# Side-chain edits at the interface of a nanobody and a DUF86 protein

The target is a DUF86 domain-containing protein from Thermococci.

Target sequence: MKIKELLELVDEAIANVKIAIVSNKQRIFESPHTSWEFTKRSLELEDELDRLNKIKDYLSSFEPEEDAEKKFSKEELEELLEYLTLLREMRTHEF

Starting nanobody, numbered sequentially along the chain: QVQLVESGGGVVQPGRSLRLSCAASGFTLELFNAGWYRQAPGKQRELVASIRGLGDSTNYADSVKGRFTISRDNSKNTMYLQMNSLKPEDTAVYYCAKKKGFAPSSTEFYWGQGTQVTVSS

Structure prediction before any mutation:
Amino acid sequence: MKIKELLELVDEAIANVKIAIVSNKQRIFESPHTSWEFTKRSLELEDELDRLNKIKDYLSSFEPEEDAEKKFSKEELEELLEYLTLLREMRTHEF
Amino acid sequence: QVQLVESGGGVVQPGRSLRLSCAASGFTLELFNAGWYRQAPGKQRELVASIRGLGDSTNYADSVKGRFTISRDNSKNTMYLQMNSLKPEDTAVYYCAKKKGFAPSSTEFYWGQGTQVTVSS
Repeated sequence: MKIKELLELVDEAIANVKIAIVSNKQRIFESPHTSWEFTKRSLELEDELDRLNKIKDYLSSFEPEEDAEKKFSKEELEELLEYLTLLREMRTHEF
Repeated sequence: QVQLVESGGGVVQPGRSLRLSCAASGFTLELFNAGWYRQAPGKQRELVASIRGLGDSTNYADSVKGRFTISRDNSKNTMYLQMNSLKPEDTAVYYCAKKKGFAPSSTEFYWGQGTQVTVSS
């Protein structure tokens, strides 16, 4: 797997989290009785977005055509891929 | 294999300083949320300080704010806890911990074996 392929997965995760932030903010506006829960979720999503941007910056320090297996241990790469795949798959039933 | 090895504990008088070290191996410490926890006899393990993966963001328990400083040296794959103005209440076993995975919501950790800090006259 190339670094540029990891960056594509990170960009997809970023897009999904941004959609979740917008959707969750709309729920805060529409549902005053439960606004605390949605406010807490919004803060968590903003923190997650900030972390994804930092992961993107870190990966961008490598050459796009480099093999990710040369930069990460097997365990690190598995954990990163599991996280990014989870975020890619959460779109419709996590909102 | 993920390993965390604490060192630097000891017996000191109140008002003195200690620096704890956490040598990490089997993973890149910089990438992950990590921190220091402590457990006094008969008490639950509590957060002391944490440092965010891929950043400088830190968090501290109210009881240690202004006295303790967490830091990370990425070139040595090592995390530190500088403990100044030590009090008898700081007596505990101190553990370094690495969050499992990248998700901020993860509650699972890898733990070191701990290092004893004793503050007494």

All structures here are modelled, and all effects on binding are predicted from them rather than measured.

## CDR1 beside target Tyr58 and Glu76

Against the starting design, which is the first baseline, Phe27Leu likely ties on predicted binding. Binder position 27, in CDR1, only grazes target Glu76 with either side chain, so the aromatic ring appears to add little. The baseline keeps Phe27.

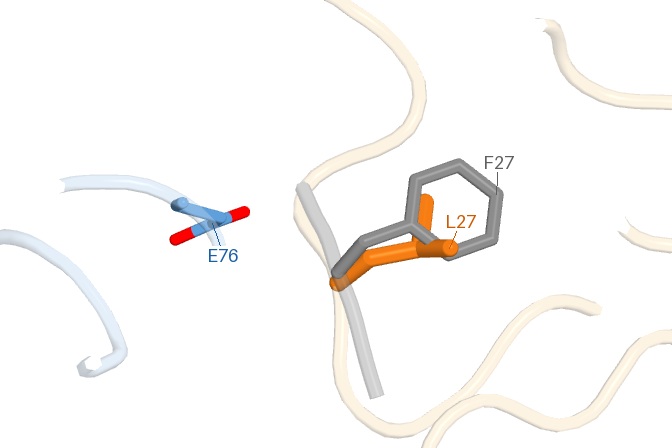
Phe27Leu beside target Glu76, with the old side chain in gray, the new one in orange and the target in blue. Throughout, dashed lines are the polar contacts of just the one model drawn; the text goes by what most predictions agree on, which may be fewer bonds.

With Leu31Asn, predicted binding comes out about equal to the baseline. Binder Leu31 rests against target Tyr58 and Phe72 and has a backbone hydrogen bond to target Arg51, whereas asparagine only brushes this area. Elsewhere, binder Gly53 loses its backbone bond to target Arg51, binder Asn33 gains a hydrogen bond to that arginine, and binder Phe32 meets target Glu79. These gains may offset the losses, and the edit is not kept.

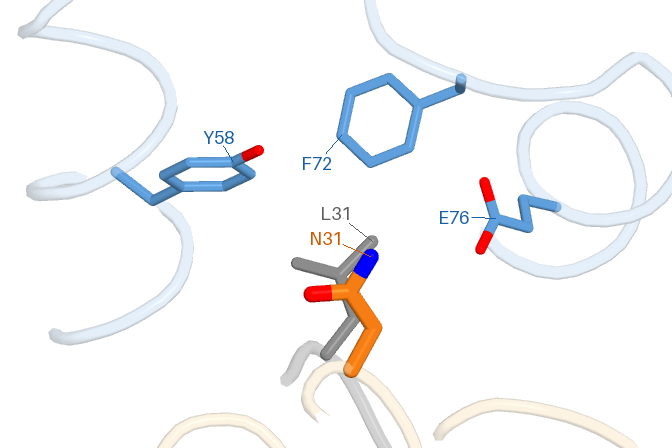
Leu31Asn with target Tyr58, Phe72 and Glu76.

The Leu31Val variant is predicted to be affinity-neutral. Of leucine's contacts, the shorter valine retains only target Tyr58. Binder Phe32 and the backbone of binder Gly101 both pick up target Glu79, which may compensate. Leu31 stays.

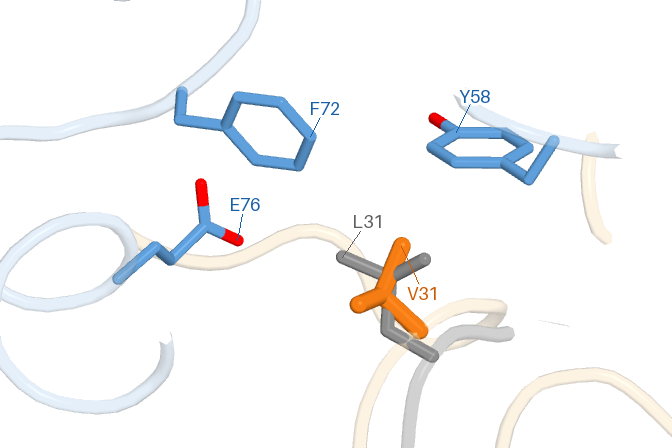
Leu31Val with target Tyr58, Phe72 and Glu76.

Set against the baseline, Glu30Ile is a likely tie in modelled binding. Binder Glu30 skims target Tyr58, and isoleucine finds no lasting partner, suggesting a peripheral position. Binder Gly101 gains a backbone bond to target Glu79, while target Arg51 trades its bond with binder Gly53 for packing with binder Phe102. The baseline is unchanged.

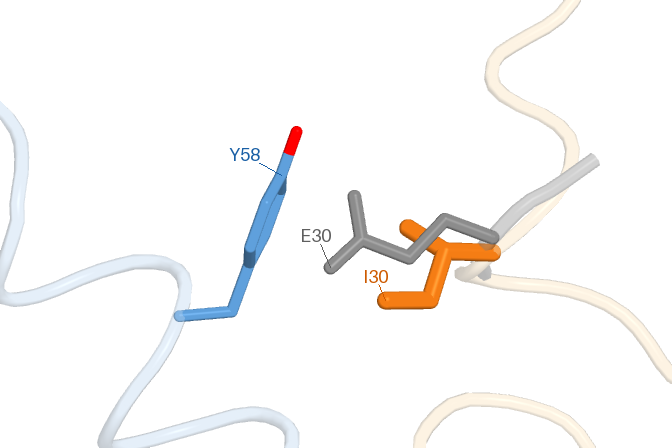
Glu30Ile near target Tyr58.

## The loops around target Arg51 and Ile55

With Arg52Trp/Phe102Ser, predicted binding comes out weaker than for the baseline. Binder Arg52, in CDR2, forms a salt bridge with target Asp50, and binder Phe102, in CDR3, lies against target Glu79, Leu80 and Tyr83. The variant cannot be placed reliably on the target, so its contacts are unknown. Losing the large nonpolar side chain at 102 is a plausible cause, but the edits cannot be judged separately. Both are dropped.

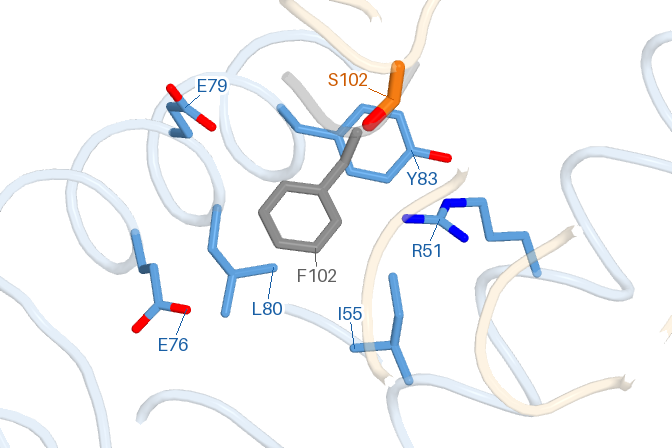
Phe102Ser, laid onto the earlier design's pose, with target Arg51, Ile55, Glu79, Leu80 and Tyr83.

For Leu31Val/Gly55Glu, the predicted effect on affinity is neutral. Valine again retains only target Tyr58, and binder Gly101 again bonds to target Glu79. In CDR2, where Gly55 has no stable contact, glutamate leans against target Lys54, though the opposite charges form no salt bridge in the model. Neither edit is carried forward.

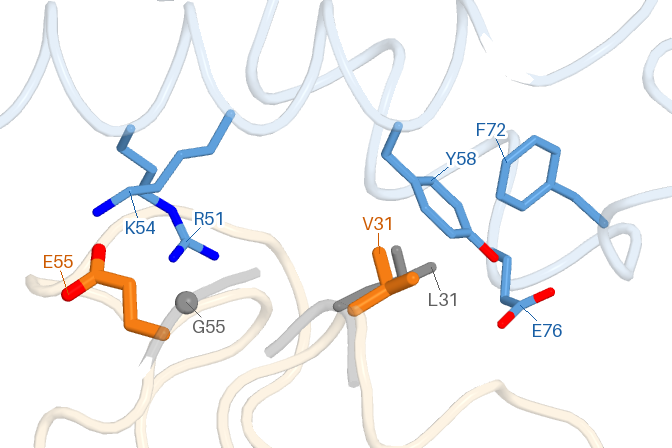
Leu31Val/Gly55Glu with target Arg51, Lys54, Tyr58, Phe72 and Glu76.

Against the baseline, Leu31Trp likely loses on predicted binding. Leucine fits beside target Tyr58 and Phe72, but the tryptophan variant yields no dependable binding geometry. Since the smaller asparagine and valine are tolerated, the bulky indole may be too large for the space. Leu31 remains.

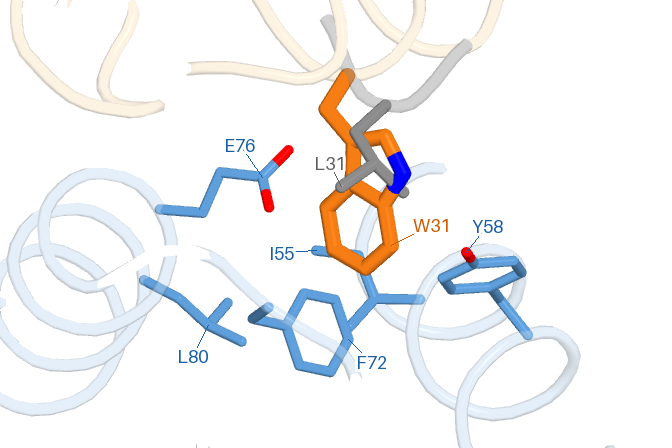
Leu31Trp among target Ile55, Tyr58, Phe72, Glu76 and Leu80.

## CDR3 and CDR2 near target Tyr83 and Asp47

With Ala103Ser, predicted binding comes out stronger than for the baseline. This CDR3 residue sits against target Tyr83 before and after, and the new contact is a backbone hydrogen bond from binder Gly101 to target Glu79. Serine may subtly reposition the loop, but that bond also appears in tied variants, so it does not fully explain the gain. This variant becomes the baseline.

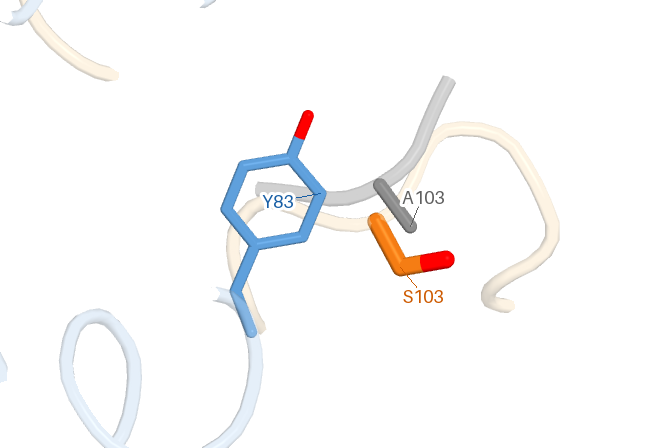
Ala103Ser beside target Tyr83.

The Arg52Glu/Ser105Tyr variant is predicted to be strongly affinity-enhancing. In the current baseline, binder Arg52 forms salt bridges with target Asp47 and Asp50 but lies near the positive target Arg51. Glutamate pairs with target Lys54 instead, although it has its own like-charged neighbor in target Asp50.

Binder Ser105 has no persistent partner, whereas tyrosine lies along target Glu44 and Asp47 and hydrogen-bonds to the latter. Binder Ser103 also gains a hydrogen bond to target Glu48, and binder Pro104 meets target Asp47. CDR3 seems to take over this acidic stretch of helix as CDR2 turns to the lysine, though neither edit can be credited alone. Both enter the baseline.

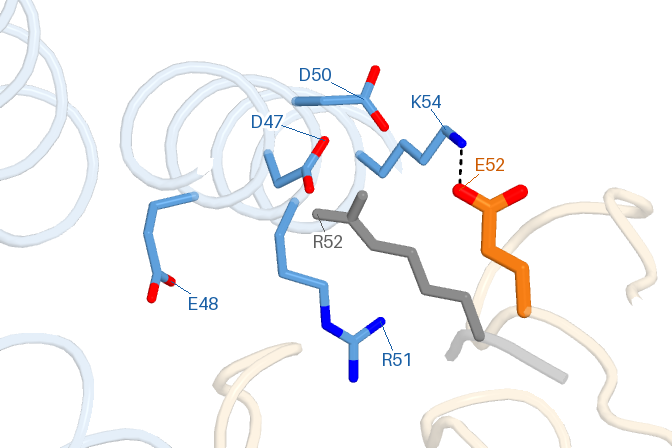
Arg52Glu with target Asp47, Glu48, Asp50, Arg51 and Lys54.

## The flanks at target Glu76 and Glu44

Compared with this baseline, Phe27His likely ties on computed binding. Either ring rests against target Glu76, consistent with a tolerant position. The salt bridge from binder Lys98 to target Glu79 disappears without an evident cost. Phe27 is retained.

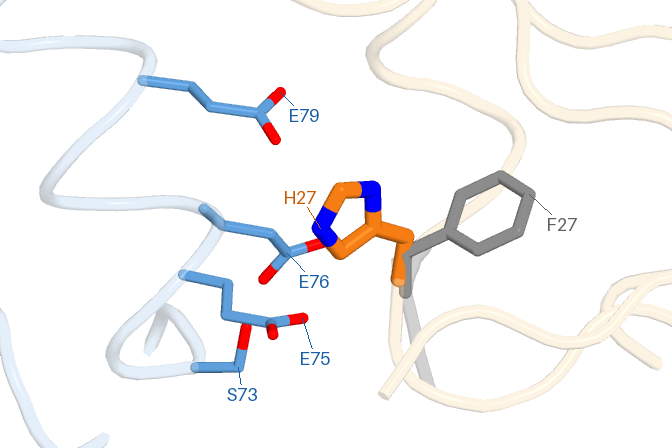
Phe27His with target Ser73, Glu75, Glu76 and Glu79.

With Phe32Asn/Tyr105Arg, modelled binding comes out weaker than for the baseline. Binder position 32 exchanges packing against target Glu76 for a hydrogen bond, and position 105 gives up target Glu44 and Asp47 for a salt bridge with target Glu48. Among other shifts, the bridge from binder Glu52 to target Lys54 is lost. Polar contacts must compete with water and may not repay the loss of the aromatic surfaces. The pair is set aside, with each edit's share unresolved.

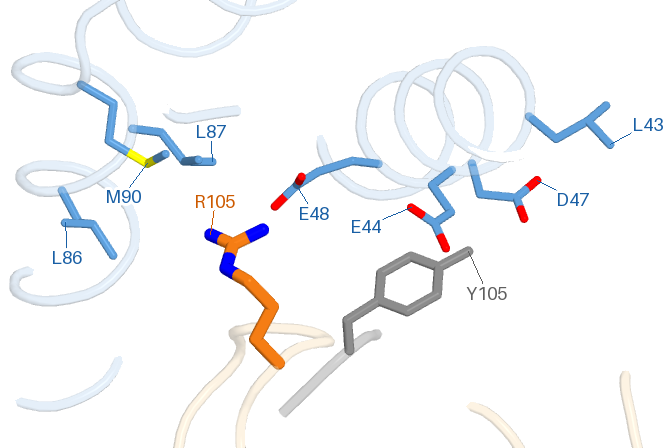
Tyr105Arg with target Leu43, Glu44, Asp47, Glu48, Leu86, Leu87 and Met90.

Thr28Tyr is predicted to be strongly affinity-reducing. Binder Thr28, in CDR1, hydrogen-bonds to target Glu76 through both backbone and side chain. Tyrosine preserves the backbone bond and touches the glutamate, but the side-chain bond is gone. Its hydroxyl probably sits too far out to reach the carboxylate as threonine's does. Thr28 stays.

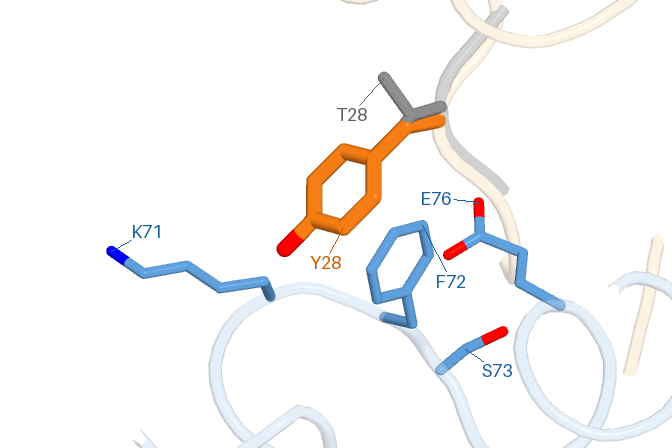
Thr28Tyr with target Lys71, Phe72, Ser73 and Glu76.

## CDR3 and CDR1 along the target helix from Glu44 to Tyr58

Against the baseline, Phe102Leu/Tyr105Ser likely loses on predicted binding. Leucine reaches the same target residues as phenylalanine, while serine abandons target Glu44 and Asp47 and only grazes target Glu48. CDR1 contacts also shift, with binder Leu31 losing target Arg51 and Phe72. The contacts suggest that the missing tyrosine matters, but a looser fit at 102 could contribute too. Neither edit is kept.

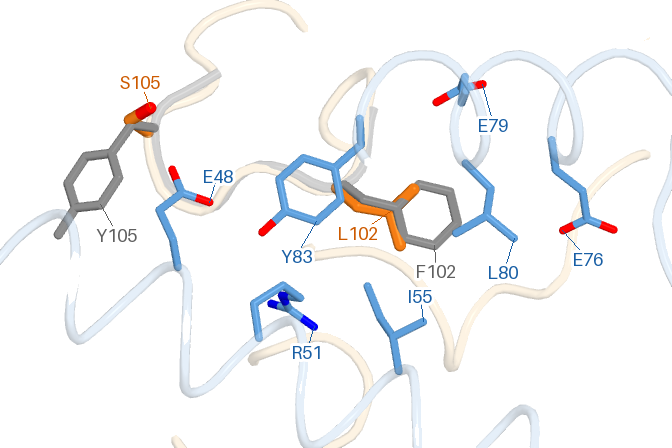
Phe102Leu/Tyr105Ser with target Glu48, Arg51, Ile55, Glu79, Leu80 and Tyr83.

With Asn33Asp, predicted binding comes out stronger than for the baseline. Binder Asn33, in CDR1, makes only glancing contact with target Arg51, and the similarly sized aspartate forms a salt bridge there. This charge pairing appears to outweigh the loss of backbone bonds from binder Leu31 and Gly53 to the same arginine. The edit joins the baseline.

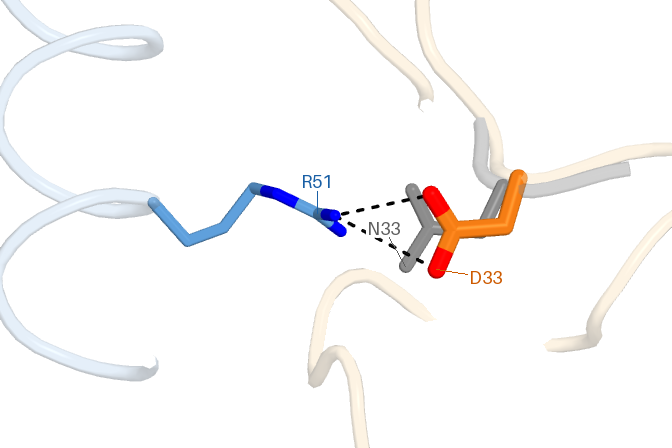
Asn33Asp beside target Arg51.

The prediction classes Phe102Asp as strongly affinity-reducing. Binder Phe102 nestles among target Ile55, Glu79, Leu80 and Tyr83, with a backbone bond to target Arg51. No trustworthy arrangement emerges for the variant. Aspartate would remove the ring and put a negative charge in a largely nonpolar site beside a glutamate, which probably explains the loss. Phe102 remains.

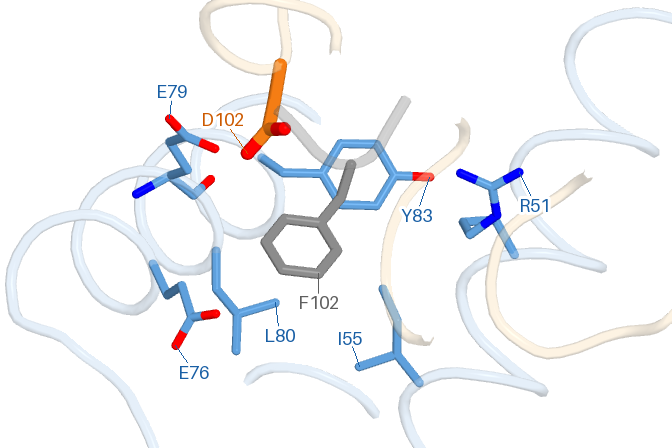
Phe102Asp, laid onto the earlier design's pose, with target Arg51, Ile55, Glu79, Leu80 and Tyr83.

Against the baseline, Leu31Gln likely loses on predicted binding, and by a wide margin. Glutamine still lies against target Tyr58 and Phe72 and even adds a hydrogen bond to the tyrosine, so the contacts do not explain the result. Nor is polarity a sufficient explanation, since asparagine ties here on an earlier baseline. The edit is dropped.

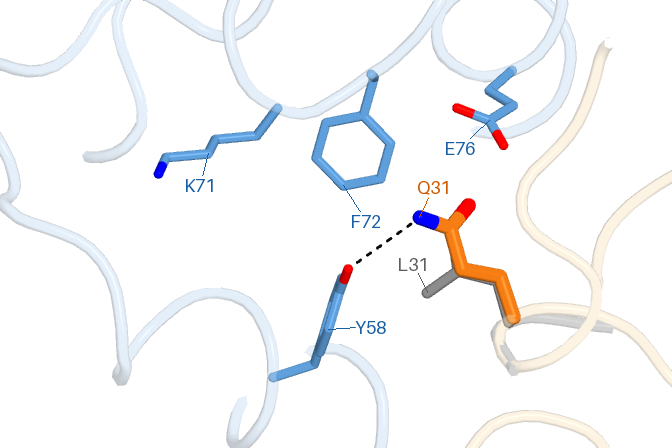
Leu31Gln with target Tyr58, Lys71, Phe72 and Glu76.

## The whole interface

The best design overall carries Asn33Asp/Arg52Glu/Ala103Ser/Ser105Tyr. It is predicted to bind far better than the start, and its interface is modelled with confidence.

Final sequence: QVQLVESGGGVVQPGRSLRLSCAASGFTLELFDAGWYRQAPGKQRELVASIEGLGDSTNYADSVKGRFTISRDNSKNTMYLQMNSLKPEDTAVYYCAKKKGFSPYSTEFYWGQGTQVTVSS

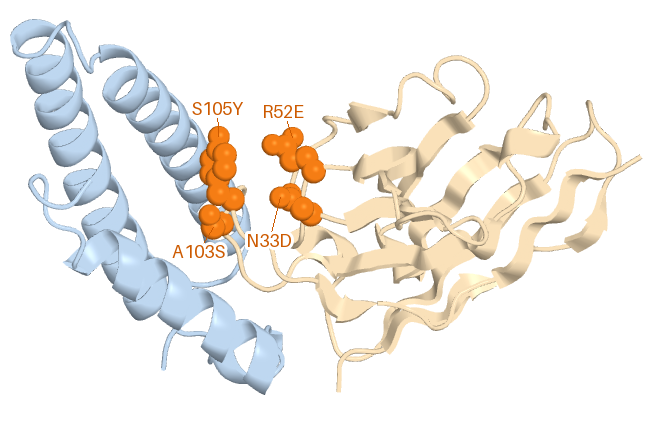
The final complex, with the target in pale blue, the binder in pale orange and the side chains that differ from the start as orange spheres.

On this mostly helical surface, the predictions favor a nonpolar center surrounded by well-placed polar groups. In CDR3, that means phenylalanine at 102 against target Ile55, Leu80 and Tyr83, with serine at 103. They also favor aspartate at binder position 33 facing target Arg51 and, as a pair, glutamate at 52 facing target Lys54 with tyrosine at 105 along target Glu44 and Asp47. In CDR1, threonine at 28 suits target Glu76, and leucine at 31 suits target Tyr58 and Phe72. Binder positions 27 and 30 tolerate the edits tried.

The predictions disfavor aspartate at binder position 102, tyrosine at 28, and tryptophan or glutamine at 31. Every paired edit that removes an aromatic ring from 32, 102 or 105 also lowers predicted binding, so they favor keeping those rings, even where the target's surface is acidic.